# Designing a Minibinder Against a Ricin B Lectin Domain

A surface that mixes exposed aromatic rings with charged and polar groups poses a double problem: a binder must cover the rings without leaving the polar groups stranded, away from both water and a partner. The site considered here, on a ricin B lectin domain-containing protein from Agaricineae, is such a surface. All structures and effects on binding described below came from computational prediction, and none was measured at the bench.

Target sequence: MSPPDPSKTYYIRNNYLDQYLALNEFDLVVERNKVADGRHQWRFVPVHGHGATPAGYYIQNVATNKFLCLRKFTKSSDGMEDAWACTTPQFFKIQPQAGHFWIIFIDDATTQQQKYYLNCYINVFDFCNYHAYHTTNGCKEGSRRQWAFEPTT

Starting design, a 91-residue minibinder: GKLNKESQEKLNAIVDELLAEFVKAFPNEANEDVKKEFVEDVLYISKSIVRSFVGDDDDDDDDKEITLTDEQLQRIYNYHKKGIDDAAKNQ

Modelled complex:
């Protein structure tokens, strides 16, 4: 399985929700049904270090040119973080999983042993699921952190 | 930044209205535990929307107070109300 092509745009589908990463009207990161518009489409912008393989990627929304990033929502003991669309990019790594899925994560810069996986997290019930969170906290199970990258063309 | 007291009270009032709409839409599912979780989720999501109003840089200042306009409060309500209505159509 080849890494995403920087010359292409992609839909990014969550394996658990079977829905697509998008920016809503507030530029919040949400999951939605597939729509052929730039708010539902993303670029993987390679960031090179040593060697031929990119060290990681910025993940950029096609419509807004904003980048996926993680922000603390509160200083509460919950420690909850949420995905944002930011003008300042954040560095993500991707790694293939079984089948055609990828994991998206950040490393702890101090140890390189601690990975914080991007996963979907739903507090709203299945019957009223209009907003899914995208956090690195409370990683539940494999399909919530598995992502399919589907070329838009 | 954080909401000032007046804006937090107005937001709480909107959440109470949304809870009533949620119970009306899902009367057989909305037990007390579900209602509590719904309120917590709506508050969390609404605070995320508030951050979108002030931009990325303003969440660095814990002492900065945020005042919500009536228009901003209406936009928050409409987001959640549409979510409830759309979910109810799938029933």
């Amino acid at each position: 399985m080849s890494p995403p092509d920087p010359s292409k745009t992609y839909y990014i589908r969550n394996n658990y929700l079977d829905q697509y990463l998008a920016l809503n009207e507030f530029d919040l990161v949400v999951e939605r049904n597939k729509v052929a518009d730039g708010r539902h489409q993303w670029r993987f912008v390679p960031v090179h270090g040593h060697g031929a393989t990119p060290a990681g990627y910025y993940i950029q929304n096609v419509a807004t040119n904003k980048f996926l990033c993680l922000r603390k929502f509160t200083k509460s003991s919950d420690g909850m973080e949420d995905a944002w669309a930011c003008t300042t990019p954040q560095f993500f790594k991707i790694q293939p999983q079984a089948g055609h899925f990828w994991i998206i994560f950040i490393d702890d810069a101090t140890t390189q042993q601690q990975k914080y996986y991007l996963n979907c997290y739903i507090n709203v019930f299945d019957f009223c699921n209009y907003h899914a969170y995208h956090t690195t906290n409370g990683c539940k199970e494999g399909s919530r952190r598995q992502w399919a990258f589907e070329p838009t063309t | 930044g954080k909401l000032n007291k007046e804006s937090q009270e107005k937001l709480n009032a909107i959440v109470d209205e949304l809870l009533a709409e949620f119970v009306k839409a899902f009367p057989n599912e909305a037990n007390e535990d579900v209602k509590k979780e719904f309120v917590e989720d709506v508050l969390y999501i609404s605070k995320s929307i508030v951050r979108s109003f002030v931009g990325d840089d303003d969440d660095d200042d814990d002492d900065k107070e945020i005042t919500l306009t009536d228009e901003q409060l209406q936009r928050i309500y409409n987001y959640h109300k549409k979510g409830i209505d759309d979910a109810a159509k799938n029933q």

In the starting model, the binder's helix 2 ran across the site, flanked by contacts from helices 1 and 3. Every mutation was in the binder, and each mutant was made from, and compared with, the best design so far.

## Helix 2 and the following loop

The first mutation, S48K in helix 2, was predicted to boost binding. The small serine had only grazed the target's L28, F73, D82 and W84. Lysine laid its hydrocarbon stem against L28, F73 and W84 and formed a salt bridge with D82. A long nonpolar chain ending in a positive charge plausibly suited an acid surrounded by hydrophobic groups. Although the binder's D41 lost a backbone hydrogen bond to target V124, this mutant became the best design so far.

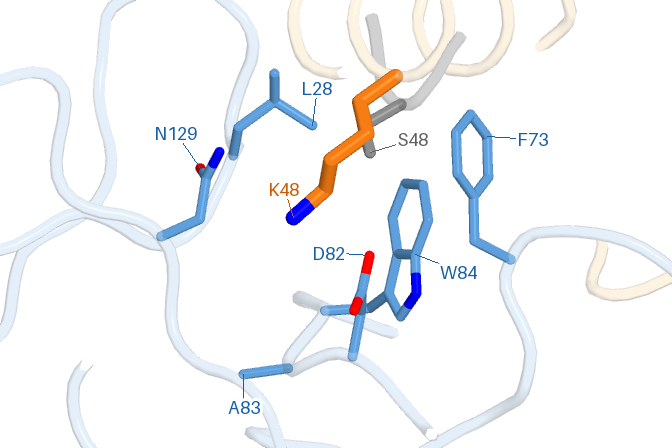
S48K near target L28, F73, D82 and W84, with the old side chain in gray, the new one in orange and target residues in blue. The close-ups each come from a single predicted structure, whose polar contacts are dashed; the description keeps to bonds found in a majority of the models.

For I45Y, F53M and D56Q together, the predicted effect was negative. Tyrosine 45 reached target Y130, whereas isoleucine had had no stable partner. Methionine 53 kept the contact with target F26, and glutamine 56, in the loop, gave up a faint touch on target T87. The binder also shifted, and its K47, K48 and R51 all left target F73, which may have outweighed the new contact. The mutant was discarded.

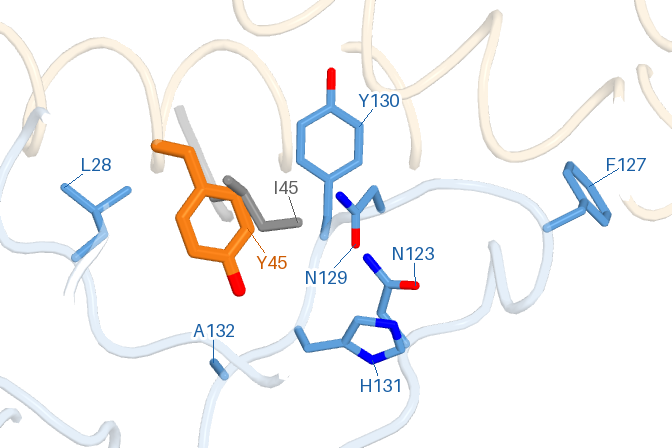
I45Y with target L28, Y130, H131 and their neighbors.

Combining F22H in helix 1 with F38R and R51E in helix 2 was predicted to diminish binding. Yet glutamate 51 turned a like-charge encounter with target R71 into a salt bridge, histidine 22 settled on target F125, and arginine 38 lay against V124 and F125. These contacts did not explain the loss. One possibility is that replacing two phenylalanines with polar residues weakened a hydrophobic patch. The mutations were not kept.

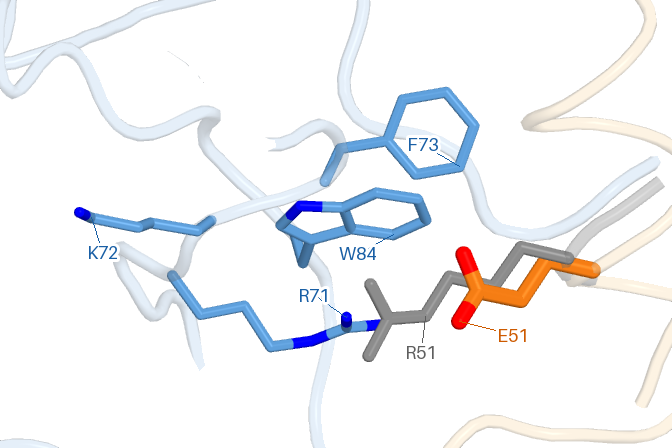
R51E beside target R71, K72, F73 and W84.

Y44H, S52F and D58P jointly had a positive predicted effect. Histidine 44 preserved the tyrosine's hydrogen bond to target D82 and rested on F73 and Y133. Where serine 52 had hardly reached the target, phenylalanine covered F26 and D27. In the loop, aspartate 58 had only brushed target R71, while proline fitted against R71, W84 and C86. The binder repositioned, its D57 hydrogen-bonding to target T87 and its Y79 meeting target L28. Broader nonpolar coverage probably helped, though no single mutation could be credited. All three joined K48 in the best design so far.

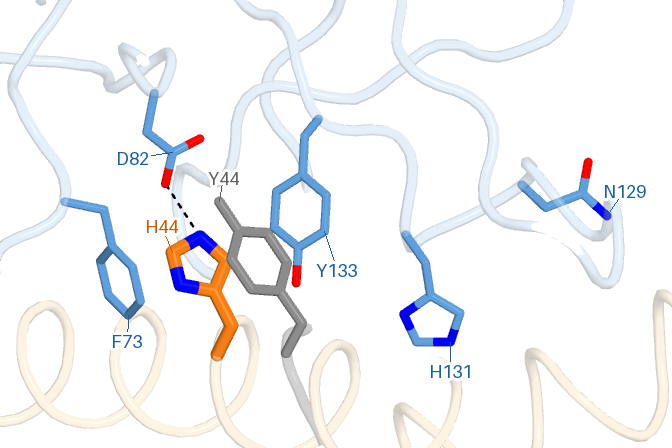
Y44H among target F73, D82, H131 and Y133.

K47R left predicted binding essentially unchanged and was not adopted. In this arrangement neither lysine nor arginine held a lasting contact with the target, so one apparently free positive side chain simply replaced another.

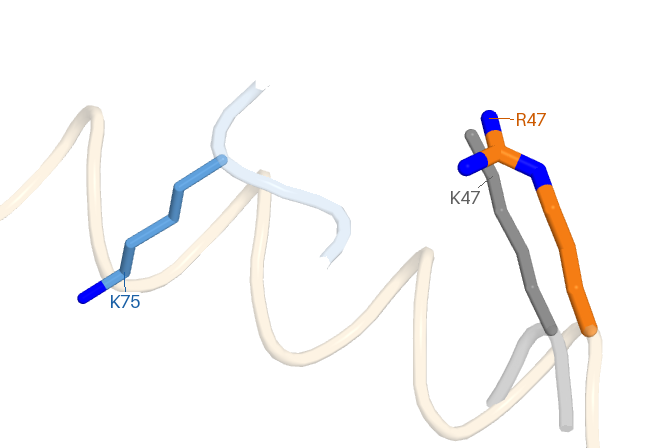
K47R shown with target K75.

The predicted effect of K48Q was negative. Glutamine still lay against target L28 and W84, but lost the lysine's salt bridge to D82 and its hydrogen bond to the backbone of A83. This single mutation suggested that packing alone was insufficient here and that the charged tip mattered. Lysine stayed.

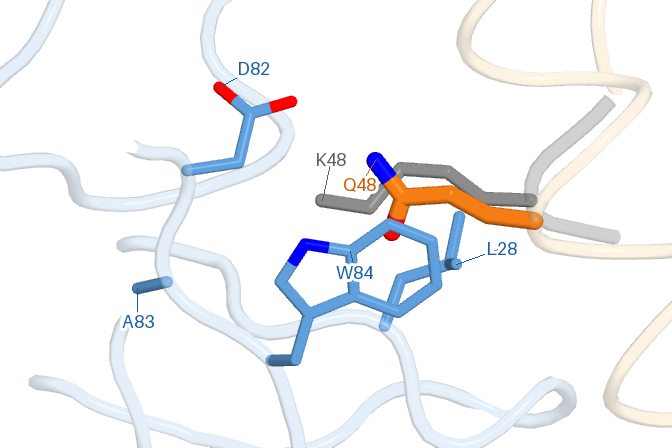
K48Q facing target L28, D82, A83 and W84.

## Helix 3 and the flanks of helix 2

A mutant carrying I45L, with G83E and D85R in helix 3, had a neutral predicted effect and was set aside. Leucine 45, like isoleucine, only skimmed the target, and position 85 stayed out of contact. Glutamate 83 gained a salt bridge to target R32 and packing on Y130. An exposed ion pair may gain little over the hydration it replaces.

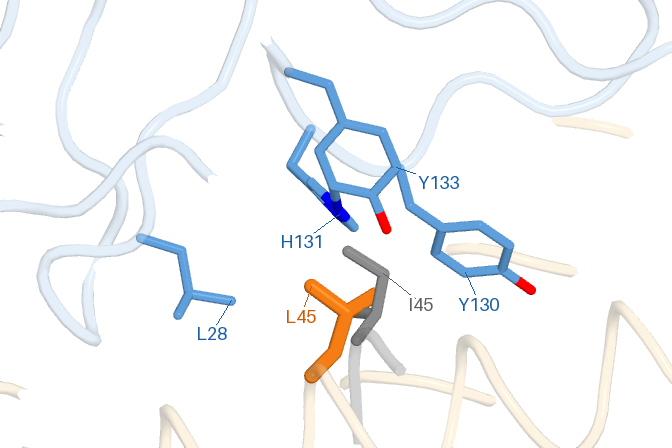
I45L near target L28, Y130, H131 and Y133.

E29K, in the loop after helix 1, was predicted neither to boost nor to diminish binding. The starting glutamate had touched target F127, but by now neither it nor lysine had a consistent partner, which probably made the charge reversal harmless. Glutamate was retained.

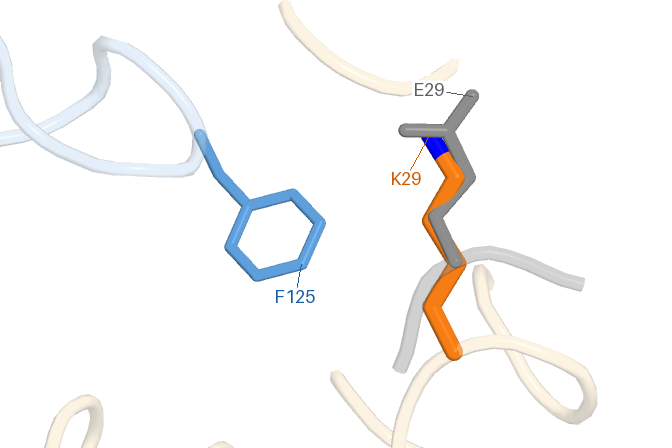
E29K shown with target F125.

The combination of E37K, F53M and K82I was predicted to diminish binding sharply and was rejected. Glutamate 37 had rested on target V124, whereas lysine only brushed Y121 and I122. Methionine 53 still met target F26, and position 82 made no stable contact either way. Elsewhere, binder D57, P58 and Y79 lost interactions with target T87, C86 and L28, respectively. F53M had now appeared in two poorer mutants, but never alone, so its role remained uncertain.

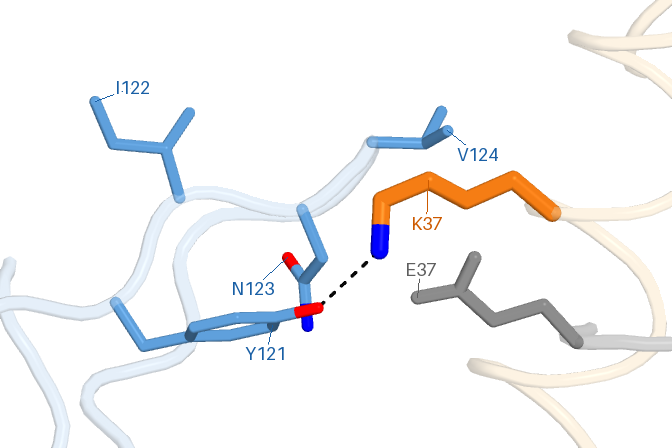
E37K beside target Y121, I122, N123 and V124.

## Around target W84 and F26

R51T made no appreciable difference to predicted binding and was not kept. Threonine packed on target W84 as arginine had, suggesting that this helix 2 position needed neither length nor positive charge.

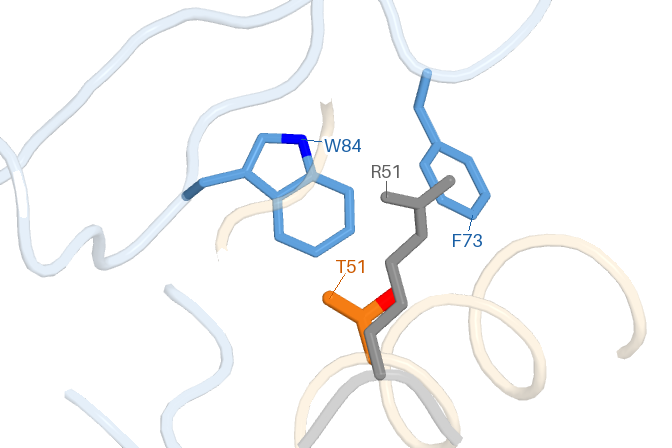
R51T next to target F73 and W84.

For I49F, also in helix 2, the predicted effect was strongly negative. Both side chains contacted target F26 and L28, but with phenylalanine the binder shifted, pulling its P58 off target W84 and its Y79 off target L28. The isoleucine seemed to fill a snug space where a larger, rigid ring could fit only by displacing the binder. Isoleucine remained.

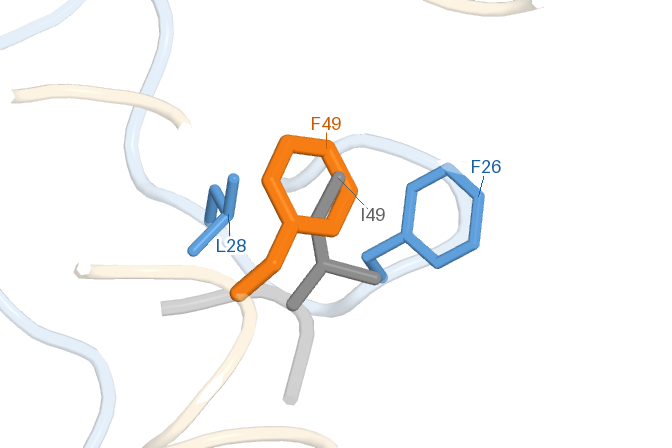
I49F against target F26 and L28.

R75M in helix 3 was predicted to leave binding about the same, and was not adopted. Both residues leaned on target F26, so the contact probably depended on the side chain's nonpolar stem more than on its charge.

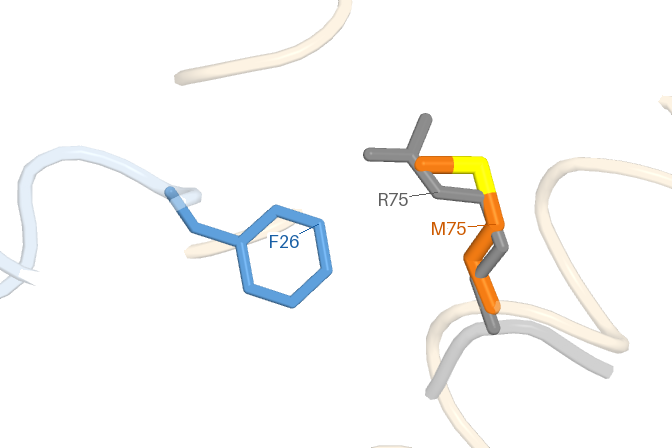
R75M alongside target F26.

The joint predicted effect of F38M, R51I and I84M was also neutral. Methionine 38 gave up the phenylalanine's contacts with target F125 and F127, and methionine 84 lost a marginal one with F127. Isoleucine 51 kept target W84 and added F73. Either these contacts mattered little or the gain offset the losses. The best design so far stood.

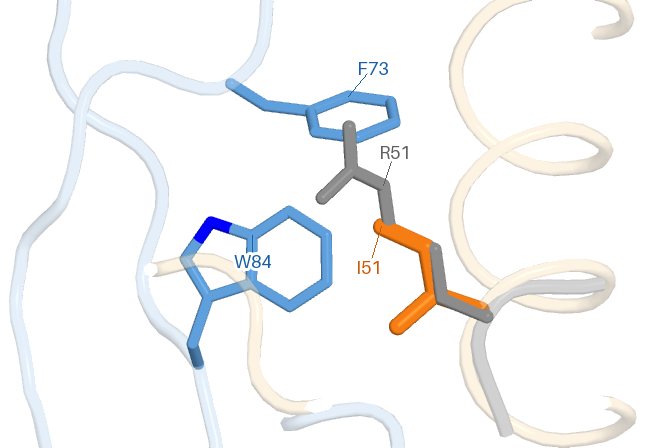
R51I with target F73 and W84.

K47S, F52L and Y79L together were predicted to diminish binding severely. The model could no longer place the binder reliably, so no new contacts could be read. Beforehand, K47 had had no regular partner, F52 had covered target F26 and D27, and Y79 in helix 3 had packed on target F26, L28 and Y130 while hydrogen-bonding to N24. Removing two rings around F26 was the likeliest cause, and the mutant was dropped.

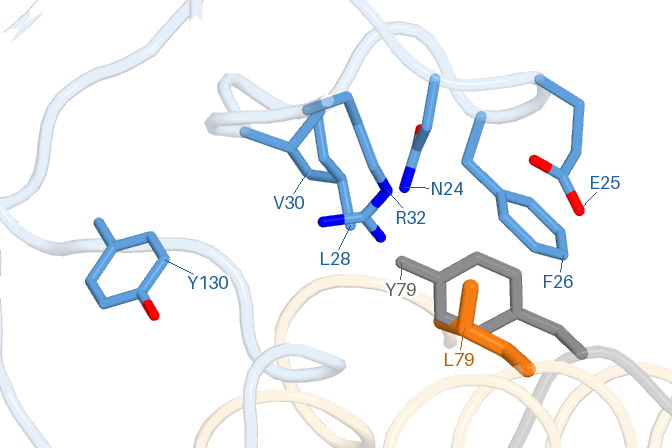
Y79L with target N24, F26, L28, Y130 and nearby residues.

F52L, R75K and Y79F likewise had a strongly negative predicted effect and were discarded. Leucine 52 moved from target F26 and D27 to L28 and W84, while lysine 75 stayed on F26. Phenylalanine 79 kept F26 and L28 but lost Y130 and, lacking a hydroxyl, the hydrogen bond to N24. Because both F52L mutants also altered Y79, the contributions of the two positions could not be separated.

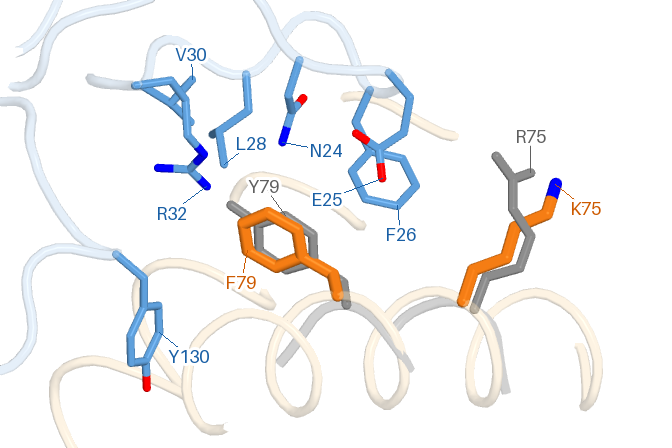
Y79F and R75K near target N24, F26, L28 and Y130.

## Around target F125 and D82

The helix 2 mutations V34A, D41E and K48S were predicted to diminish binding and were not carried forward. Alanine 34 still touched target F125. Glutamate 41 packed on target N123 but lost the aspartate's hydrogen bond to it, along with the contact with Y133. Serine 48 forfeited the salt bridge to target D82 and the hydrogen bond to A83. Given the result for K48Q, losing the lysine probably explained at least part of the decline.

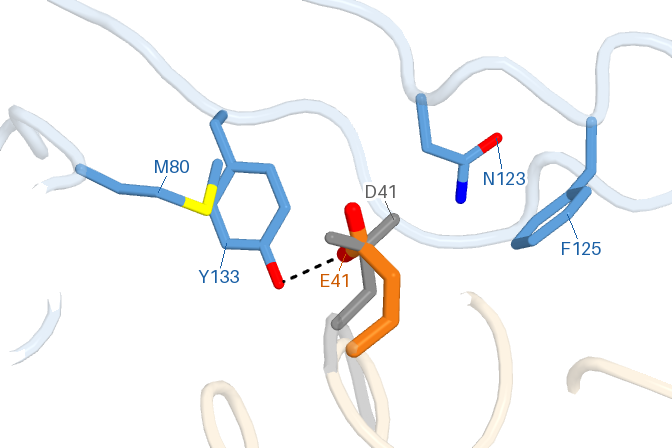
D41E among target M80, N123, F125 and Y133.

On its own, I84M in helix 3 had no clear predicted effect and was not retained. Isoleucine had scarcely reached target F127 and methionine made no stable contact, so little seemed to be at stake.

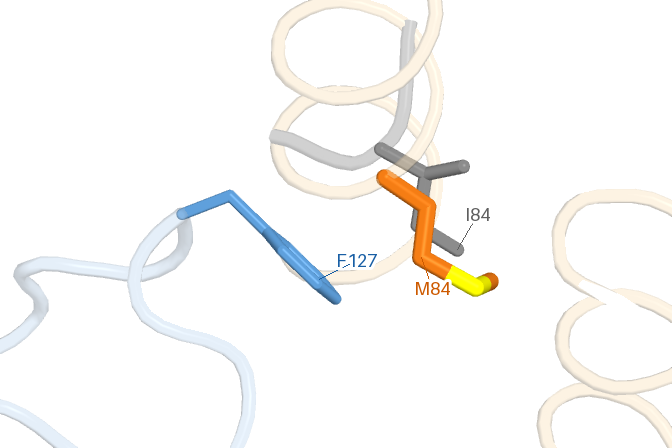
I84M shown with target F127.

With H44K, predicted binding again held level. Lysine exchanged the histidine's hydrogen bond to target D82 for a salt bridge, keeping F73 but losing Y133. A second positive charge at D82, already paired with binder K48, apparently brought no net benefit. Histidine stayed.

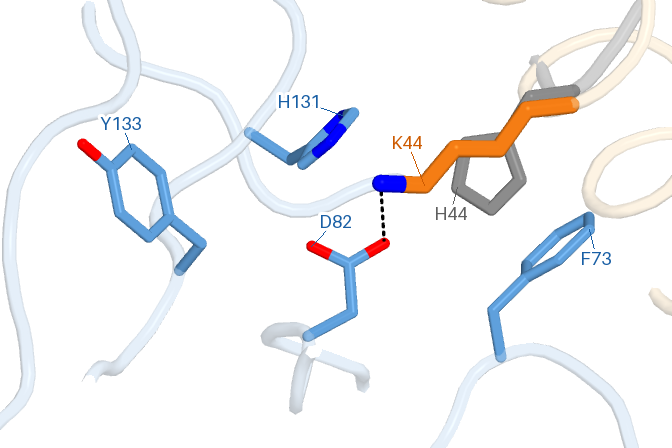
H44K facing target F73, D82, H131 and Y133.

## What the target asks of a binder

The best design overall carried Y44H, S48K, S52F and D58P. It was predicted to bind far better than the starting design, and its interface was modelled with confidence.

Final design: GKLNKESQEKLNAIVDELLAEFVKAFPNEANEDVKKEFVEDVLHISKKIVRFFVGDDPDDDDDKEITLTDEQLQRIYNYHKKGIDDAAKNQ

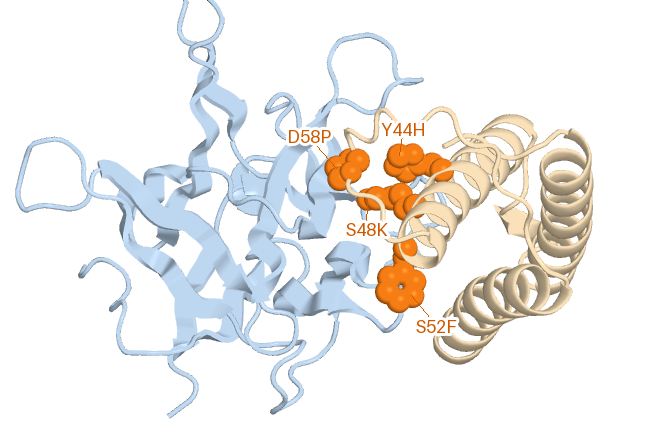
The final complex, with the target in pale blue, the binder in pale orange and the side chains that differ from the start as orange spheres.

The predictions most clearly favored lysine at binder position 48, packing on target L28 and W84 while pairing with D82. At position 44, either histidine or lysine could serve D82 and cover F73. Around target F26, they favored isoleucine at 49 and, on the evidence of combined mutations only, phenylalanines at 52 and 53 and a tyrosine at 79 able to bond to N24. Proline 58 and aspartate 57 extended the modelled interface to target W84, C86 and T87, while binder F22, V34, E37, F38 and D41 covered the region around target F125. Positions 29, 47, 51, 75 and 84 each accepted a substitution with little predicted change.

The predictions argued against removing the charge at 48, placing a bulky ring at 49, or replacing F52 and Y79 together. They also gave no reason to add salt bridges for their own sake: the one that clearly helped came from a side chain that also packed against the target's hydrophobic surface.